The target is a 4Fe-4S domain-containing protein from Eubacteriaceae, possibly just one domain of it. The site combines helices and loops, with aromatic, aliphatic and polar side chains close together.

Target sequence: MEPIYPTDIYEYLPHSNCKRCGEDNCMAFADKLSKNQANLSSCAPLRLPEQEKNRKAVEALLND

Starting minibinder, 88 residues: GSIQFFIEIDDDSVDVIIAVRTKSERMFMRIANEAARRYRRFLRLYGVKQEPRVVIPYDKNIPFGYVSMNFSRKYENEAIEFYNLLRQ

On the target, the site takes in much of P3 to Y10, a loop from H15 to K19, and D24 and N25 leading into a helix that carries C26, M27, D31 and K35. Every structure and binding effect here is computed, not measured. The starting binder has no reliably predicted placement. Each step mutates the incumbent, the best binder so far, and residues are the binder's unless I assign them to the target.

Step 1 is S13D+F42I+I62L, in strand 2, helix 1 and a loop respectively, with no dependable earlier contacts to describe. This variant is predicted to engage the target more strongly than the start, and becomes the incumbent. D13 hydrogen bonds to target N17 and forms a salt bridge with target K19. L62 rests against target P6 and makes a backbone hydrogen bond to target Y5, while I42 has no lasting contact. Charge pairing and loop packing plausibly help, but their contributions can't be separated.

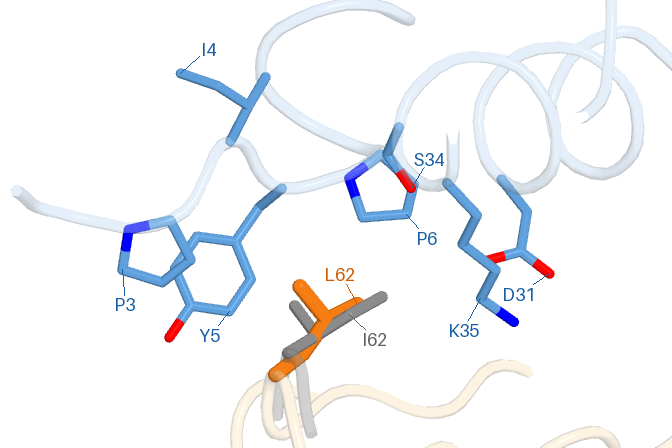
I62L near target Y5 and P6, with the old side chain gray, the new one orange and target residues blue. Here and below, any dashes link polar atoms that lie close in one sampled model; a bond that most other predictions lack is treated as absent in the text.

Step 2, Q4R, replaces a strand 1 glutamine lying against target T7. Following Q4R, the target is expected to be bound worse than by the incumbent. The model no longer settles on a placement. Perhaps the longer, charged arginine fits poorly beside that threonine.

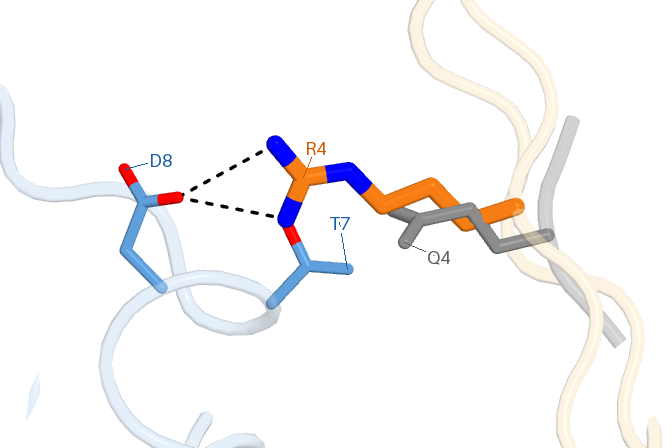
Q4R beside target T7 and D8.

Step 3 is D13E+I17M+L62Y. D13 holds target N17 and K19, I17 in strand 2 meets target M27, and L62 sits at target Y5 and P6. For this binder, predicted association is strongly disfavored relative to the incumbent. Its placement is uncertain. Each replacement is longer or bulkier, so crowding is possible, but no single one can be blamed.

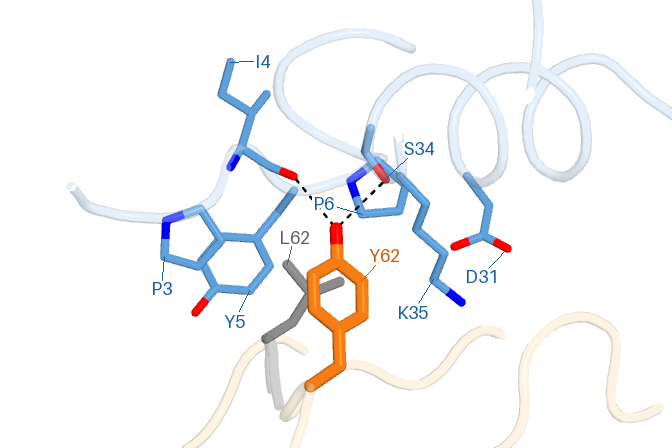
L62Y with target P3, Y5, P6 and K35.

Step 4 is R21K+P57K. R21 in strand 2 leans on target Y5, and P57 in strand 3 has no consistent partner. Predicted verdict: a gain, and both mutations carry forward. K21 still lies against target Y5, while K57 only grazes target D31. Lysine may suit that acidic neighbor, or the strand may benefit from losing proline, but the contacts don't settle it.

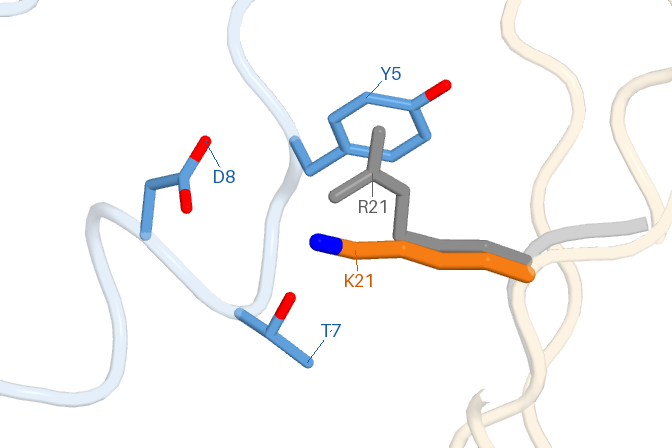
R21K alongside target Y5, T7 and D8.

Step 5 is E8H+I17L. E8, in strand 1, hydrogen bonds to target Y10 and the backbone of target C26, and nestles against target H15 and N17. I17 contacts target N25 and M27. Under this pair, the modelled interface becomes much weaker, and no clear binding mode emerges. Histidine probably can't reproduce the carboxylate's bonds, though leucine's different branching could also matter.

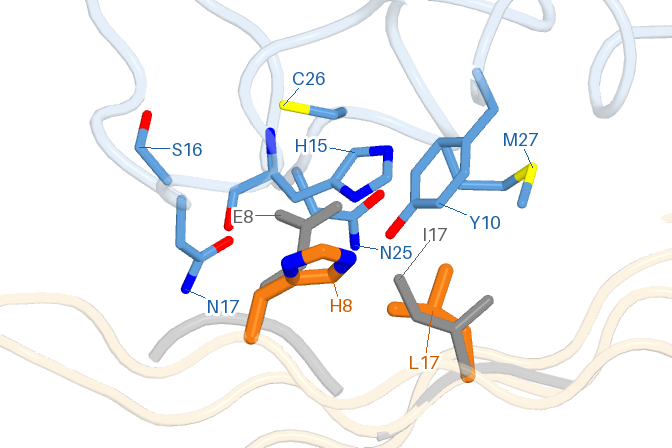
E8H+I17L laid onto the earlier design's pose, near target Y10, C26 and M27.

Step 6, F6A+E8H, pairs the same mutation of E8 with one at F6, whose ring lies across target T7, Y10 and M27 from strand 1. The variant is predicted to bind far less tightly than the incumbent, and can't be placed reliably. Alanine presumably gives up the ring's nonpolar packing, but E8H confounds that reading.

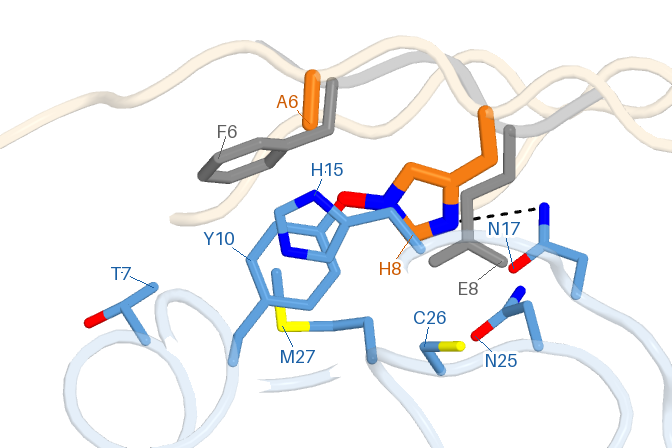
F6A+E8H among target T7, Y10, H15 and M27.

Step 7 is E8D+I9V+F64Y. E8 links target Y10 and C26, I9 brushes target S16 and N17, and F64 in strand 4 covers target Y5, P6 and T7. In the model, this variant engages the target much less strongly than the incumbent. There is no trustworthy complex to inspect. A shorter acid, a smaller neighbor or the added hydroxyl could each contribute.

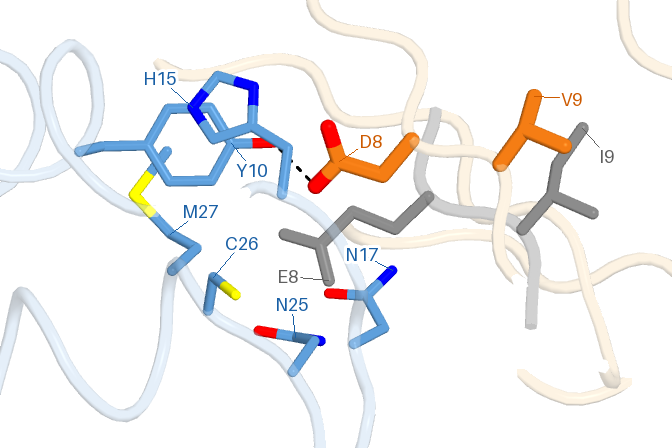
E8D+I9V near target Y10, H15, N17 and C26.

Step 8, D15T, changes a strand 2 aspartate that hydrogen bonds to target N17 and N25. Following D15T, predicted binding is worse than the incumbent's. T15 keeps the bond to target N17 but only rests against target N25. D13 also loses its bond to target N17, and I17 its contact with target N25. A hydroxyl seems only a partial substitute for a carboxylate between these amides.

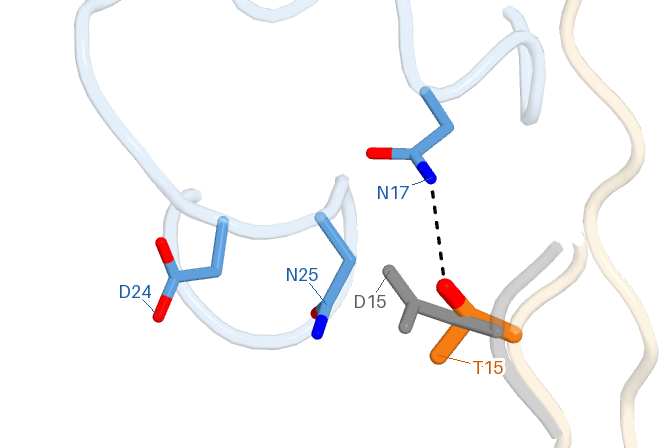
D15T with target N17, D24 and N25.

Step 9, D15L, puts leucine in place of the same asparagine-bridging aspartate. Computed association is heavily disfavored relative to the incumbent. L15 touches target N25 but bonds to neither asparagine, and I17 again loses target N25. Together with threonine, this suggests that the more hydrogen bonding this position gives up, the more it costs.

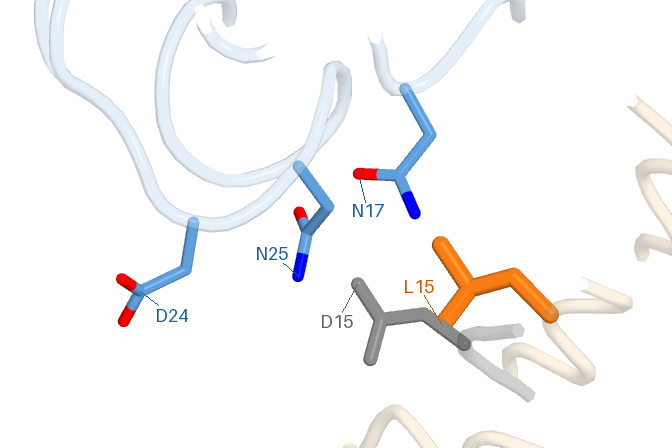
D15L with target N17, D24 and N25.

Step 10, D10G, removes a loop side chain that sits against target N17. Predicted verdict: a large gain, so G10 joins the incumbent. Glycine just skims target S16 and N17, so new contacts don't explain it. It may let the loop turn more comfortably, or relieve an acidic cluster that already includes E8, D13 and D15.

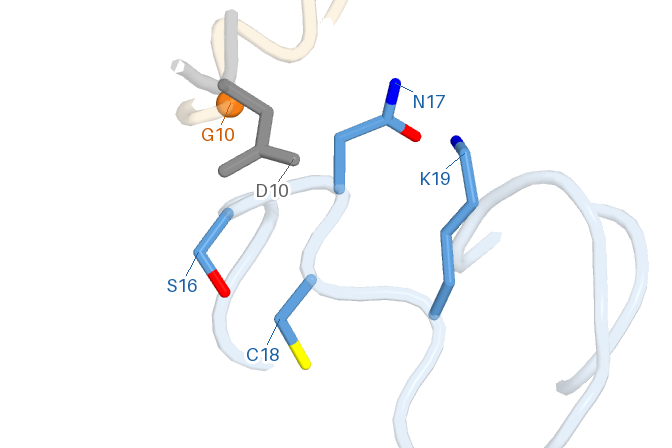
D10G beside target S16, N17, C18 and K19.

Step 11 is D15I+L62A, changing the bridge between target N17 and N25 and the loop contact at target Y5 and P6. Under these mutations, the predicted interface becomes far weaker. I15 touches target N25 without hydrogen bonding, and A62 has only glancing contact with target P3 and Y5. E8 and I17 lose some packing too, although S68 gains a bond to target N25. Losses at either mutated position could be responsible.

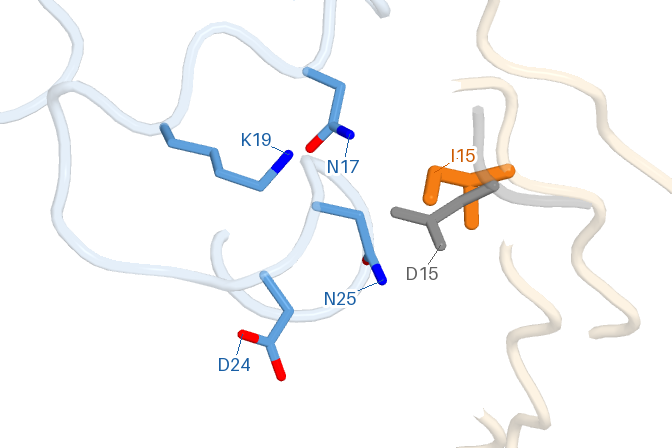
D15I near target N17, K19, D24 and N25.

Step 12, D59Q, neutralizes a strand 3 residue that hardly reaches target K35. The variant is expected to bind about as well as the incumbent, which stays unchanged. Q59 hydrogen bonds to target D31 and S34 and lies against target K35. Elsewhere, R53 pairs with target D24, Y66 meets target A28, and S68 bonds to target N25. The added contacts bring no clear benefit, perhaps because exposed polar groups are about as well satisfied by water.

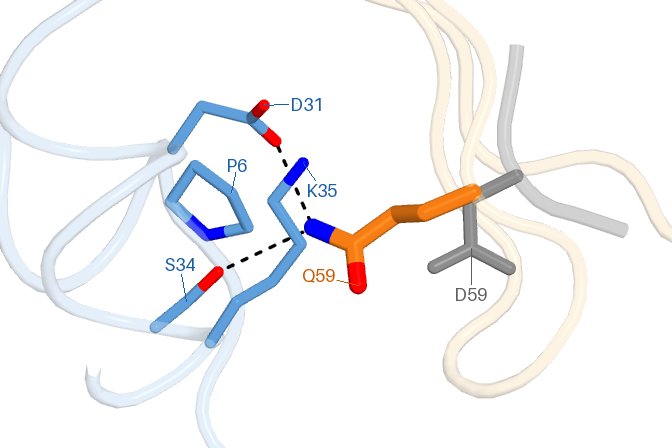
D59Q with target D31, S34 and K35.

Step 13 is E8R+P63T. E8 occupies its niche by target Y10 and C26, now touching target N25 too, while loop residue P63 grazes target Y5. The variant is predicted to engage the target far less strongly than the incumbent, with no settled orientation. Arginine's size and reversed charge probably suit the niche poorly, though losing proline may also loosen the loop.

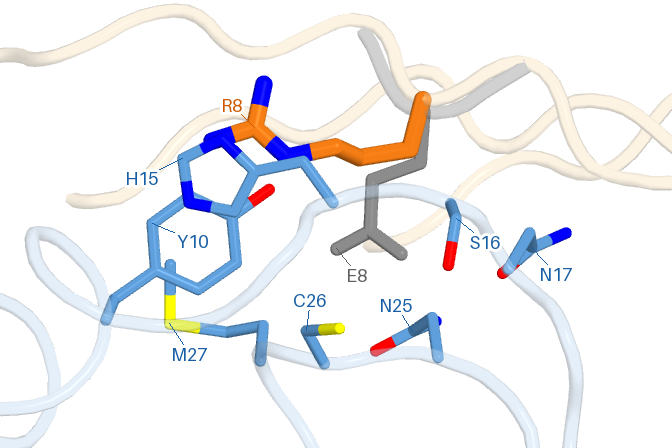
E8R laid onto the earlier design's pose, among target Y10, H15, N25 and C26.

Step 14, E8W+D13H, replaces both that glutamate and the aspartate paired with target K19. Following these mutations, the target is expected to be bound much worse than by the incumbent. No convincing complex results. Tryptophan may be too bulky, and a mostly neutral histidine is a poor salt bridge partner for lysine.

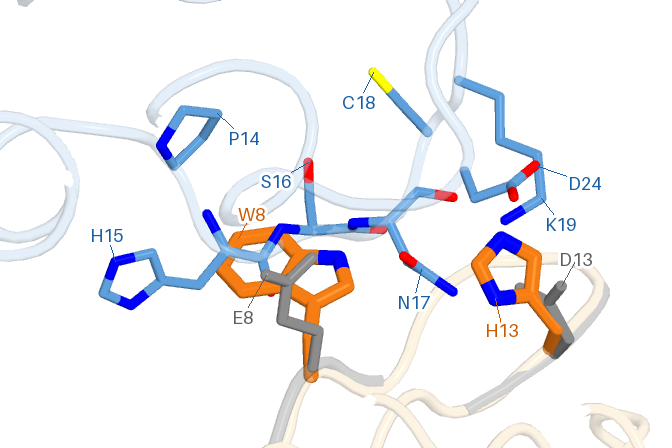
E8W+D13H laid onto the earlier design's pose, near target H15, N17 and K19.

Step 15 is E8P+K57F, changing the glutamate bonded to target Y10 and C26 and the lysine at the edge of target D31. Modelled association is strongly disfavored relative to the incumbent. P8 touches only target H15, F57 lies against target D31, and both D15 and I17 lose target N25. Proline removes the carboxylate and may distort strand 1, although the phenylalanine's share is unknown.

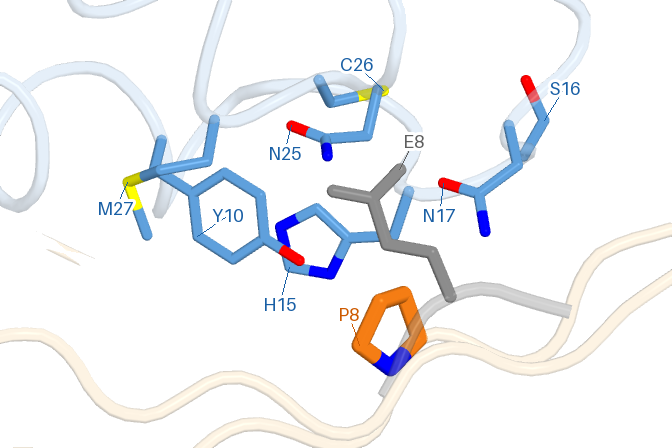
E8P among target Y10, H15, N17 and N25.

Step 16 is E8D+I17M, shortening the same glutamate and replacing the isoleucine against target N25 and M27. Predicted verdict: a loss. D8 keeps the bond to target Y10 and contact with target H15, but no longer reaches the target's C26 backbone. M17 meets target Y10 and M27, and L62 loses its backbone bond to target Y5. Aspartate looks too short to span the niche, though methionine may contribute to the loss.

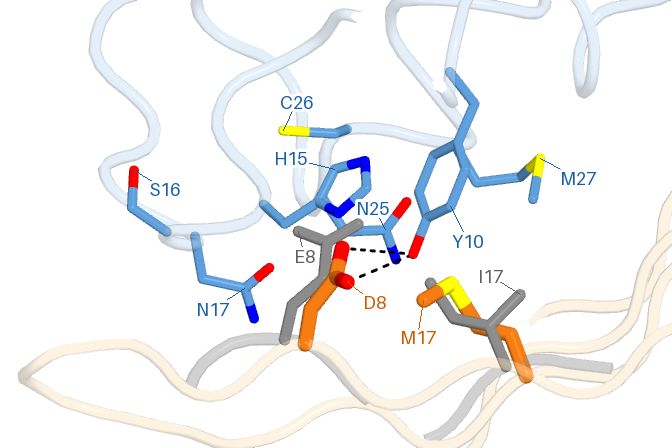
E8D+I17M with target Y10, H15, C26 and M27.

The best design overall is S13D+F42I+I62L+R21K+P57K+D10G. It has a confidently modelled interface and is predicted to bind far better than the start.

Final sequence: GSIQFFIEIGDDDVDVIIAVKTKSERMFMRIANEAARRYRRILRLYGVKQEPRVVIKYDKNLPFGYVSMNFSRKYENEAIEFYNLLRQ

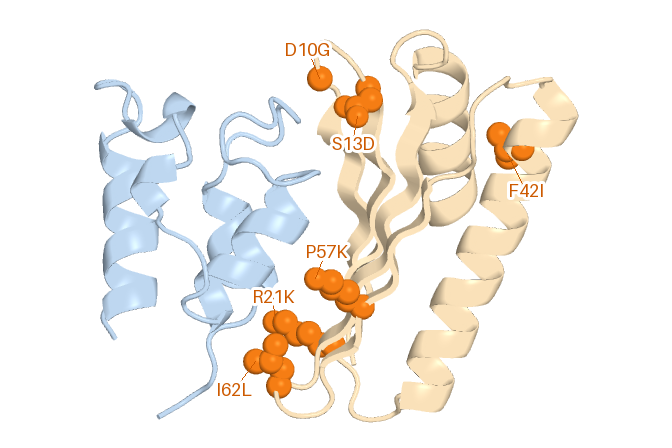
The whole final complex, with the target pale blue, the binder pale orange and side chains that differ from the start as orange spheres.

The predictions favor a binder with precisely placed acids. That means glutamate at 8, long enough to link target Y10 with the target's C26 backbone, aspartate at 13 for target N17 and K19, and aspartate at 15 between target N17 and N25. Nearby, position 10 does much better as glycine than as aspartate. Single mutations support the choices at 10 and 15, whereas E8 only ever changes alongside other residues, always with a predicted loss.

Beside those acids, the favored design offers nonpolar surface: F6, I17 and Y66 around target M27, and L62, F64 and the side chain of K21 along target Y5 to T7. The predictions argue against hydrophobic residues at 15, arginine at 4, and probably any replacement for glutamate at 8. Variants that resize L62 also fare badly, though never in isolation, and extra polar contacts near target D31 and K35 bring no clear predicted gain.